# Nanobody substitutions against Complexin-2

The target was Complexin-2 from Eubacterium.

Target sequence: MNKFITVYNIMLFVWHAVSEYKDRDISDDAVCEEMVRELNGICRAYPEEHEKSLVRTIATAIMEYIYEK

Starting nanobody: QVQLQESGGGLVQAGGSLRLSCAASGGLIRFYTMAWFRQAPGKAREFAAGISPSGSRTDYEDSVKGRFTISRDNAKNTMYLQMNSLKPEDTAVYYCAALFLRDSDDLSVQDEYYYWGKGTQVTVSS

A model of the two together, with the target as the first chain:
């Protein structure tokens, strides 16, 4: 059951970080760097490598879906 | 899955210049820390230059500082390495590499890079 809560929290944190930028221009390098920095903060909050890997995977999938045409 | 392809390598006389390109597909490099690593014959692969997602931070191996310039054009999804004042010791296969969500502030940590190109040969003759 701990893993279910972890997955939920990672999805929630990534969603919150990405959603803050829905009305921002991420082609602006400063805005993009700010968003990546927030996502890095989520990744650093999880000490286990498999948890970091999950953060990276979820964030990558969401970013590619939202921003790739 | 980001896929990386290097180009621009070749044979050049000492003192000459080359510009390497790393074109990316399958993902947007503006989210990635990018780097060039190089491997000389019979040596371990080593860091040459690294660049943050925005390009605001760059770092260089001491032996290339002042001669090499890393840059990126996020709109073209391409990273570059301008190599000036080339020396025979710069002879190596050059690899581009990419990393999302960096765990440390050190751009030179080879084991953190997830995506790698196949490499391009640079040969500098005396």
């Amino acid at each position: 059951m701990n893993k279910f809560i972890t997955v939920y929290n990672i999805m929630l944190f990534v969603w919150h970080a990405v959603s803050e930028y829905k009305d921002r221009d991420i082609s602006d390098d400063a805005v993009c760097e700010e968003m990546v920095r927030e996502l890095n903060g989520i990744c650093r909050a999880y000490p286990e490598e498999h948890e970091k890997s999950l953060v990276r995977t979820i964030a990558t999938a969401i970013m590619e879906y939202i921003y790739e045409k | 899955q980001v896929q990386l392809q290097e180009s621009g390598g070749g044979l050049v006389q000492a003192g000459g210049s080359l510009r390497l390109s790393c074109a990316a597909s399958g993902g947007l490099i503006r989210f990635y820390t990018m780097a060039w690593f190089r491997q000389a014959p019979g040596k371990a692969r080593e860091f040459a230059a690294g660049i943050s997602p925005s390009g605001s931070r760059t770092d260089y191996e001491d032996s290339v500082k002042g001669r090499f310039t890393i840059s990126r054009d996020n709109a073209k999804n391409t990273m570059y390495l301008q190599m000036n004042s080339l020396k025979p010791e710069d002879t190596a296969v050059y690899y581009c590499a990419a990393l999302f969500l960096r765990d440390s502030d050190d751009l030179s940590v080879q084991d953190e890079y997830y995506y790698w190109g196949k490499g391009t040969q640079v040969t500098v003759s005396s």

All structures and binding outcomes below were predicted computationally, and none came from an assay.

## p.Ser54Arg

Arginine replaced the binder's CDR2 Ser54, which contacted target Asp29 and hydrogen-bonded to Glu33. Predicted binding was weaker, and the starting design remained the template. Arginine could not be placed reliably, suggesting that opposite charge alone was insufficient at this acidic patch.

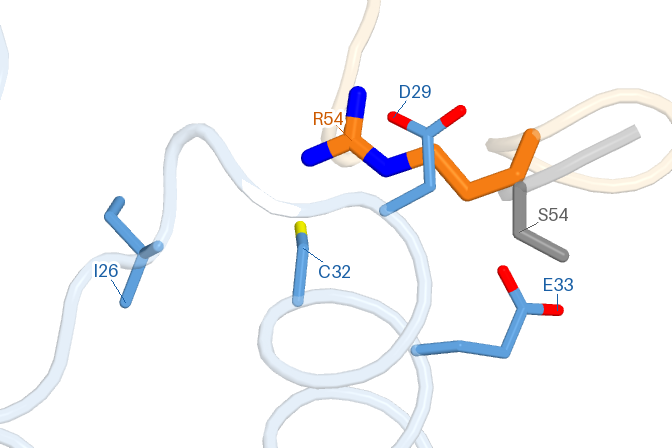
p.Ser54Arg (old side chain gray, new orange) with target Asp29, Cys32 and Glu33 (blue). Only one of the repeated predictions is pictured each time, with dashes for its possible hydrogen bonds; the text goes by what most predictions agree on, which may be fewer bonds.

## p.Tyr114Gln

CDR3 Tyr114, hydrogen-bonded to target Arg56, became glutamine. The modelled interface improved, making this variant the template. Gln114 only grazed Arg56, but binder Phe100 gained packing against target Arg56 and Met63, and binder Phe31 against Met35. Removing tyrosine may have let these rings settle closer.

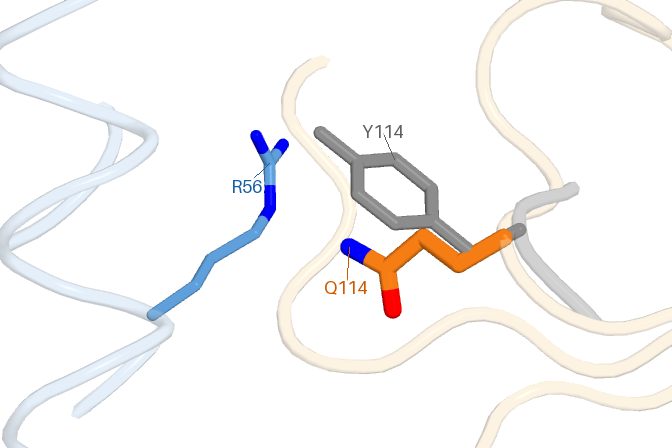
p.Tyr114Gln with target Arg56.

## p.Gly27Pro/p.Ser54Met/p.Asp105Glu

CDR1 Gly27 had grazed target Glu68, Ser54 had bonded to target Glu33, and CDR3 Asp105 had formed a salt bridge with target Arg44. The substitutions were predicted to strengthen binding and were carried forward.

Pro27 lay against target Glu64 and Glu68, Met54 covered target Asp29, Cys32 and Glu33, and Glu105 lost the bridge. Binder Leu28 shifted from target Tyr67 to Thr60, Met63 and Glu64. Proline possibly stiffened CDR1 favorably, although its effect was not isolated.

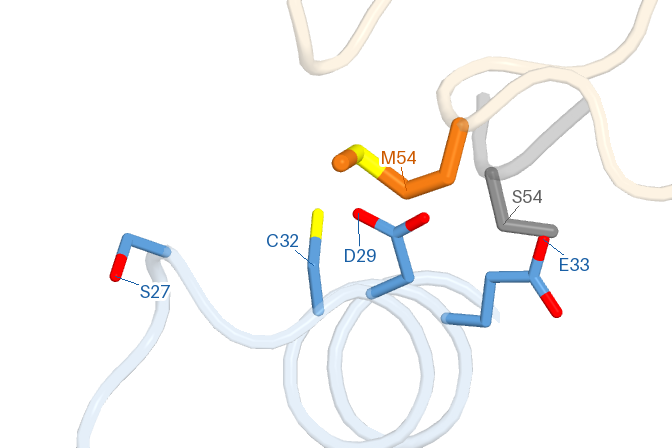
p.Ser54Met with target Asp29, Cys32 and Glu33.

## p.Leu28Arg

Arginine replaced CDR1 Leu28, which rested against target Thr60, Met63, Glu64 and Glu68. Predicted binding was far weaker. No dependable pose emerged; this partly nonpolar site probably accommodated leucine better than a long, charged side chain.

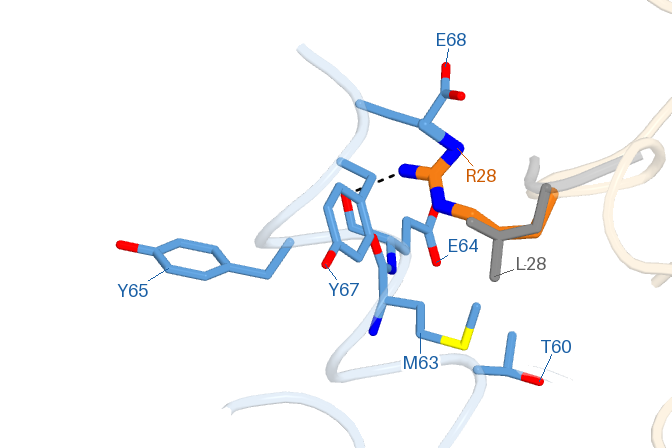
p.Leu28Arg with target Thr60, Met63, Glu64 and Glu68.

## p.Phe100His/p.Asp103Gln

In CDR3, Phe100 had covered target Arg56, Ala59, Thr60 and Met63, and Asp103 had formed a salt bridge with target Lys52. The modelled interface deteriorated sharply. His100 engaged only Thr60, Gln103 traded the bridge for contact with target Cys43, and binder Leu101 lost its backbone bond to Arg56. Lost hydrophobic coverage was a plausible cause.

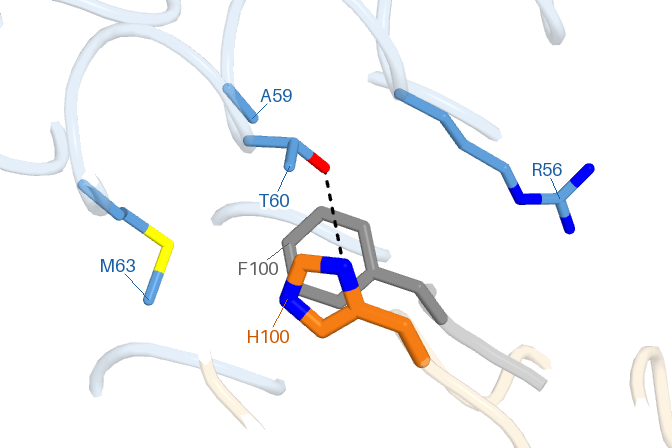
p.Phe100His with target Arg56, Ala59, Thr60 and Met63.

## p.Pro27Glu/p.Gly55Met/p.Leu101Phe

Pro27 had touched target Glu64 and Glu68, CDR2 Gly55 had lacked a steady partner, and CDR3 Leu101 had nestled against target Leu39, Cys43 and Arg56. By the model, this variant was much less likely to bind. Phe101 added contacts but lost the backbone bond to Arg56, Glu27 made a backbone bond with Glu68, and Met55 stayed unengaged. Ring bulk or repulsion between acids may have interfered.

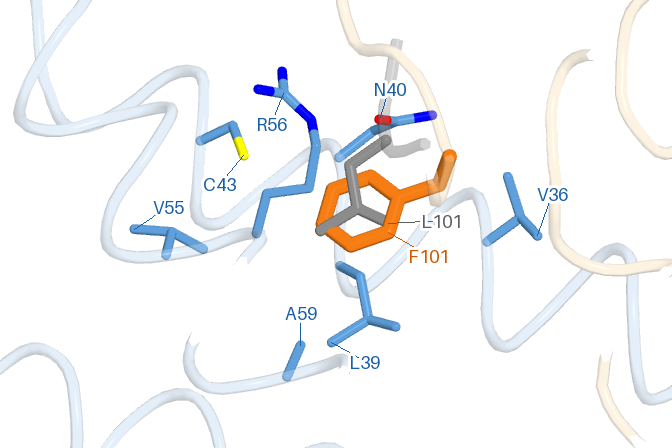
p.Leu101Phe with target Leu39, Asn40, Cys43 and Arg56.

## p.Pro27Gly/p.Leu28Ser/p.Arg102Tyr

Pro27 and Leu28 had together covered target Thr60, Met63, Glu64 and Glu68, while CDR3 Arg102 made backbone bonds to target Asn40 and Arg44. Predicted binding fell steeply. Gly27 disengaged, Ser28 retained only Glu68, and Tyr102 only Asn40. A more flexible, less hydrophobic CDR1 probably contributed.

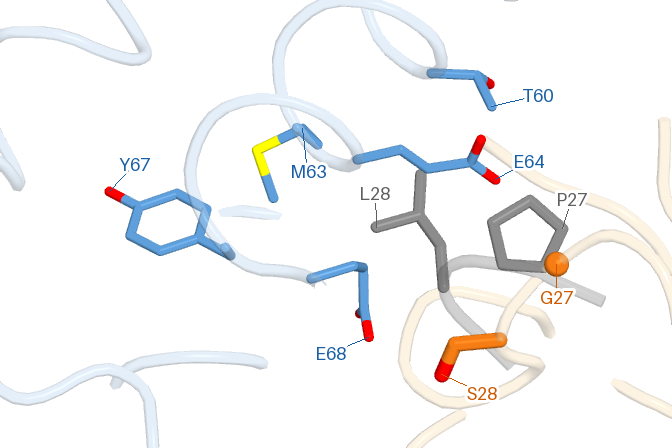
p.Pro27Gly/p.Leu28Ser with target Thr60, Met63, Glu64 and Glu68.

## p.Pro53Ile/p.Gly55Ser/p.Leu101Lys

CDR2 Pro53 had brushed target Val36, Gly55 had been free, and Leu101 had contacted target Leu39, Cys43 and Arg56. The combination was predicted to weaken binding greatly. Its pose was uncertain, but placing lysine's charge in leucine's largely nonpolar site was a likely penalty.

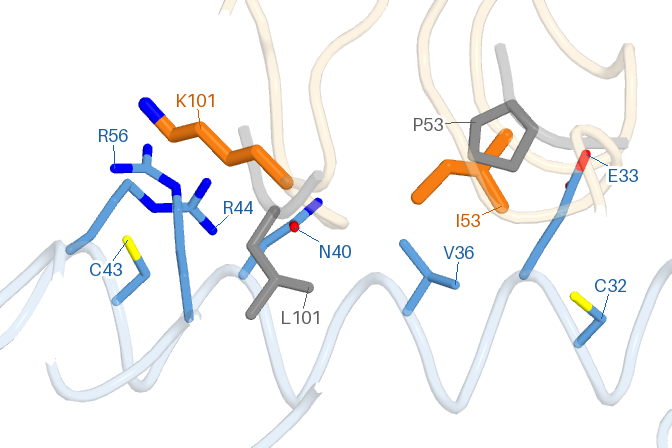
p.Pro53Ile/p.Leu101Lys overlaid on the template's pose, with target Val36, Cys43 and Arg56.

## p.Arg102Tyr/p.Asp103Tyr/p.Glu105Tyr

Tyrosines replaced CDR3 Arg102, backbone-bonded to target Asn40 and Arg44; Asp103, paired with target Lys52; and Glu105, which skimmed Arg44. The modelled interface deteriorated. Tyr102 kept the Asn40 bond, Tyr105 met Arg44, and Tyr103 spread over target Cys43, Arg44, Lys52 and Arg56 and bonded to Glu49. The added packing perhaps failed to repay the lost salt bridge.

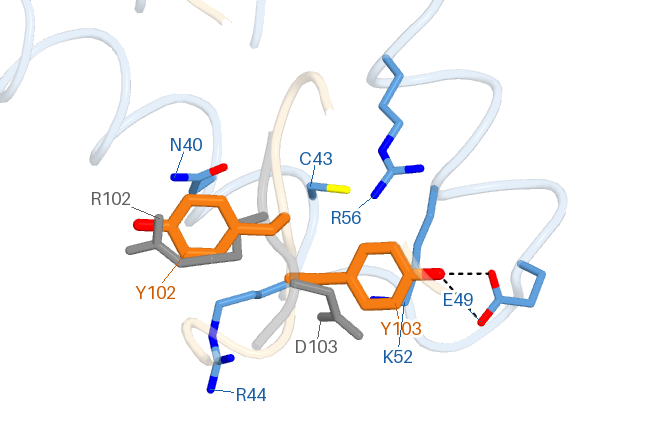
p.Arg102Tyr/p.Asp103Tyr with target Asn40, Arg44, Glu49 and Lys52.

## p.Met54Asn/p.Ser56Asp/p.Leu101Val

In CDR2, Met54 had covered target Asp29, Cys32 and Glu33, and Ser56 had hydrogen-bonded to Glu33; Leu101 had contacted target Leu39, Cys43 and Arg56. Predicted binding was weaker. Val101 preserved leucine's contacts and Asn54 bonded to Glu33, but Asp56 brought a negative charge beside that glutamate, suggesting repulsion. CDR1 also lost contacts.

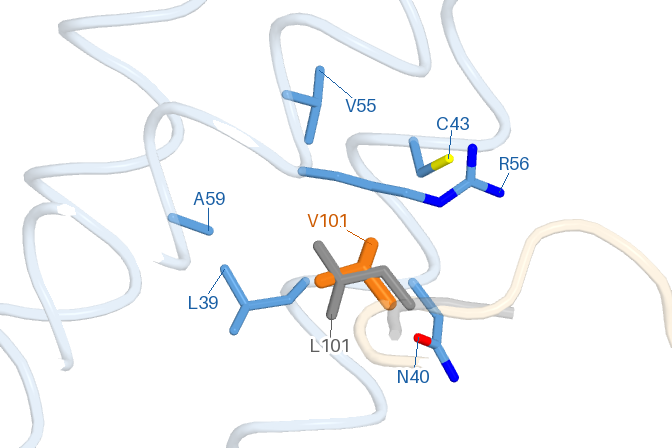
p.Leu101Val with target Leu39, Cys43 and Arg56.

## p.Arg30Ser

Serine replaced CDR1 Arg30, which lightly touched target Ile26, Ser27 and Asp29. The model rated this variant less likely to bind. Ser30 found no lasting contact, so arginine's reach, or its attraction to Asp29, probably mattered.

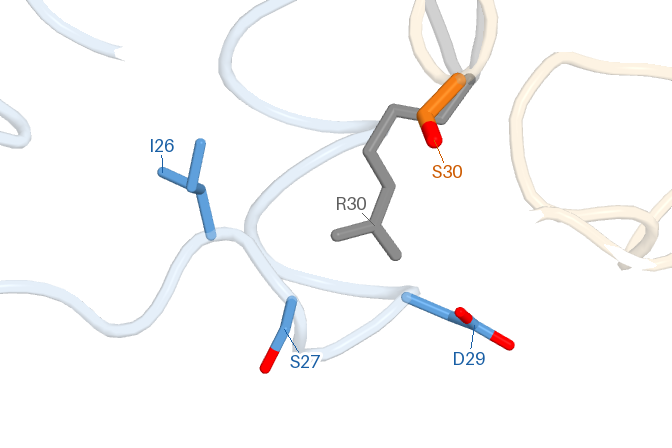
p.Arg30Ser with target Ile26, Ser27 and Asp29.

## p.Pro27Thr/p.Leu101Ser/p.Asp103Gln

Pro27 had met target Glu64 and Glu68, Leu101 target Leu39, Cys43 and Arg56, and Asp103 target Lys52. Predicted binding was much weaker. The new residues had no reliable placement; losing the hydrophobic side chain at binder position 101 was one plausible explanation.

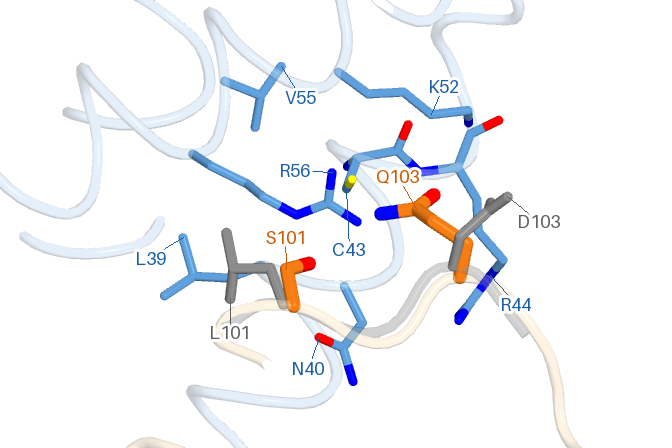
p.Leu101Ser/p.Asp103Gln overlaid on the template's pose, with target Leu39, Cys43, Lys52 and Arg56.

## p.Pro53Ile/p.Phe100His

Pro53 had skimmed target Val36, while Phe100 had lain across target Arg56, Ala59, Thr60 and Met63. The pair was predicted to weaken binding severely. No clear pose resulted, though a second setback involving His100 pointed toward its smaller, more polar ring.

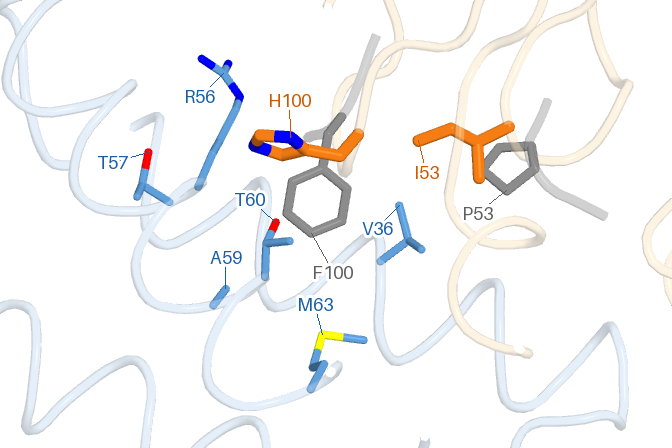
p.Pro53Ile/p.Phe100His with target Val36, Ala59, Thr60 and Met63.

## p.Pro53Ile/p.Met54Ser/p.Asp103Gln

Pro53 had scarcely reached target Val36, Met54 had covered target Asp29, Cys32 and Glu33, and Asp103 had paired with target Lys52. Predicted binding was stronger, and this variant became the template.

Ile53 fitted against Cys32, Glu33 and Val36, and its backbone joined binder Ser52 and Ser54 in hydrogen-bonding to Glu33. Gln103 bonded to target Glu49 and Lys52. Nonpolar packing flanked by hydroxyls apparently suited the helix facing CDR2. Earlier setbacks involving Ile53 or Gln103 therefore probably reflected their accompanying substitutions.

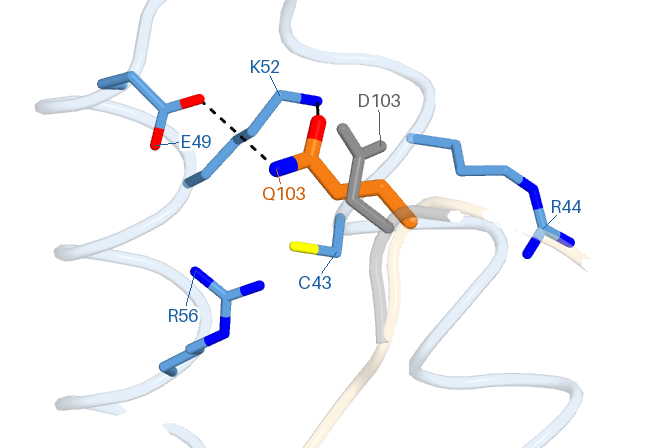
p.Asp103Gln with target Cys43, Glu49 and Lys52.

## p.Ser52Phe/p.Ile53Val

In CDR2, Ser52 and the Ile53 backbone had bonded to target Glu33, with Ile53 also touching target Cys32 and Val36. The modelled interface deteriorated. Val53 kept the packing and Phe52 contacted target Glu33, Val36 and Arg37, but both bonds vanished, as did the backbone bond from binder Ser54. Glu33 seemingly needed donors more than aromatic cover.

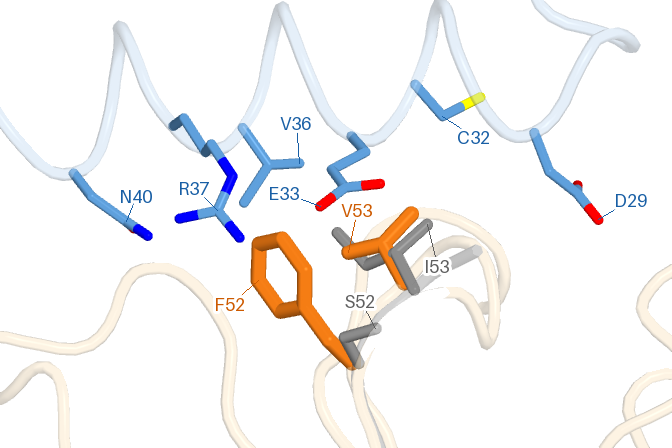
p.Ser52Phe/p.Ile53Val with target Glu33, Val36 and Arg37.

## p.Pro27Gly/p.Phe100His/p.Asp111Glu

Pro27 had touched target Glu64, Phe100 had engaged target Arg56, Ala59, Thr60 and Met63, and CDR3 Asp111 had lacked a partner. Binding became far less likely, by the model. His100 held only Thr60, Gly27 grazed Glu64, and Glu111 stayed free. Binder Leu28 also lost packing, suggesting that both loops had loosened around Met63.

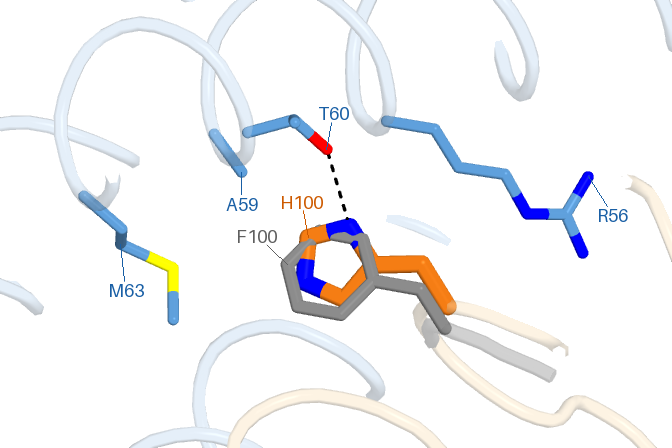
p.Phe100His with target Arg56, Ala59, Thr60 and Met63.

## p.Arg57Glu/p.Asp111Glu

Glutamates replaced CDR2 Arg57 and CDR3 Asp111, neither in steady contact with the target. The modelled interface improved, and both substitutions entered the template. Neither glutamate engaged the target, so direct contacts did not explain the gain. Elsewhere, binder Phe100, Leu101 and Gln103 gained contacts with target Arg56, Cys43 and Arg44, respectively, while Ile53 lost its backbone bond.

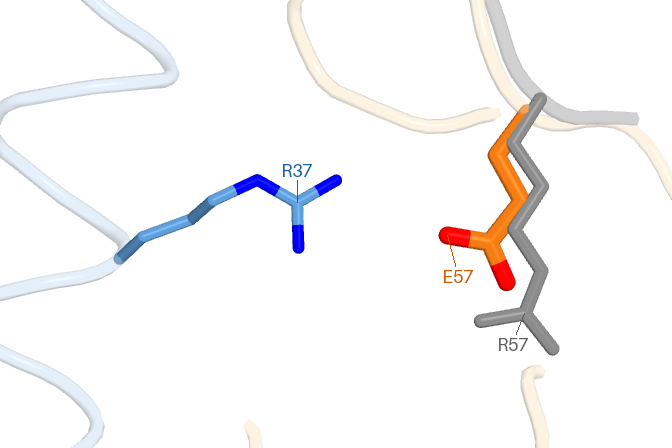
p.Arg57Glu with target Arg37.

## p.Pro27Gly/p.Ile53Pro/p.Arg102Ser

Pro27 had contacted target Glu64 and Glu68, Ile53 target Cys32, Glu33 and Val36, and the Arg102 backbone target Asn40. Predicted binding weakened greatly. Ser102 kept its bond, but Gly27 and Pro53 made only glancing contacts and binder Leu28 lost packing, implicating the CDR1 and CDR2 changes.

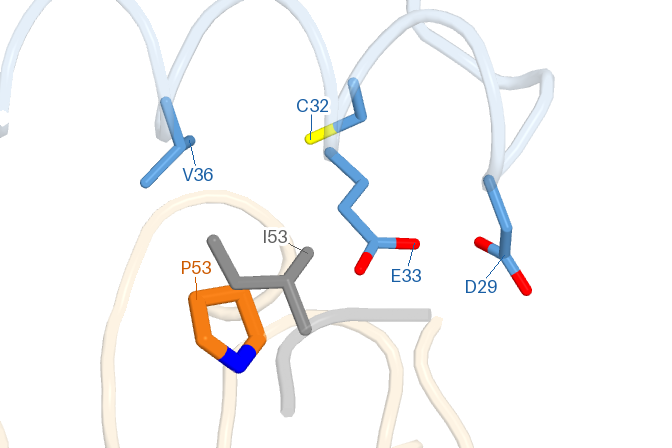
p.Ile53Pro with target Cys32, Glu33 and Val36.

## p.Gln103Thr

Threonine replaced CDR3 Gln103, which touched target Cys43 and hydrogen-bonded to Arg44 and Lys52. Predicted binding was essentially unchanged, and the template was retained. Thr103 kept the packing without the hydrogen bonds; a new salt bridge between binder Glu112 and target Arg56 may have compensated.

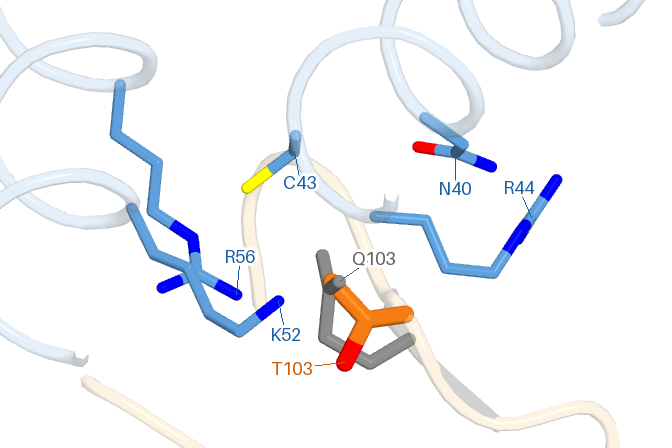
p.Gln103Thr with target Cys43, Arg44 and Lys52.

## p.Gly27Pro/p.Pro53Ile/p.Arg57Glu/p.Asp103Gln/p.Asp105Glu/p.Asp111Glu/p.Tyr114Gln

The best design carried these substitutions, with Ser54 restored. Its interface was modelled confidently, and its predicted binding was far stronger than the starting nanobody's.

Final sequence: QVQLQESGGGLVQAGGSLRLSCAASGPLIRFYTMAWFRQAPGKAREFAAGISISGSETDYEDSVKGRFTISRDNAKNTMYLQMNSLKPEDTAVYYCAALFLRQSEDLSVQEEYQYWGKGTQVTVSS

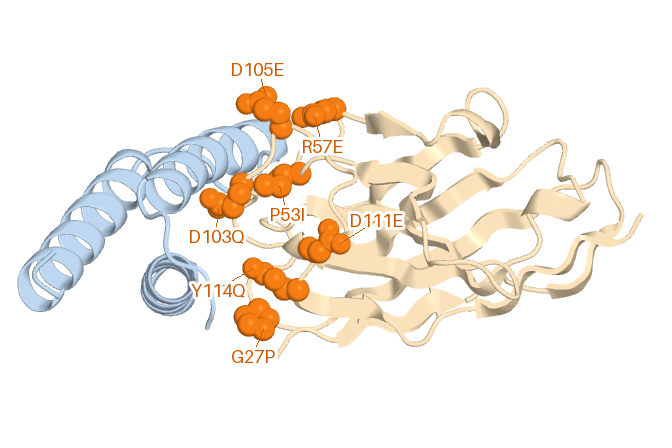
The final complex, with target pale blue, binder pale orange and substituted side chains as orange spheres.

The predictions favored hydrophobic binder residues along the target's helices: Leu28, Phe31 and Phe100 around target Met63, Leu101 against target Leu39 and Cys43, and Ile53 against target Cys32 and Val36. Pro27 appeared to support Leu28. They also favored serines at binder positions 52, 54 and 56 as donors to target Glu33, and Arg30 reaching toward target Ile26. Binder position 102 bonded through its backbone, while 103 accepted glutamine or threonine.

The predictions disfavored arginine at binder position 28 or 54 and serine at 30. Variants with polar residues at 100 or 101, phenylalanine at 52 or 101, aspartate at 56 or glycine at 27 also fared worse, although these were tested only in combinations.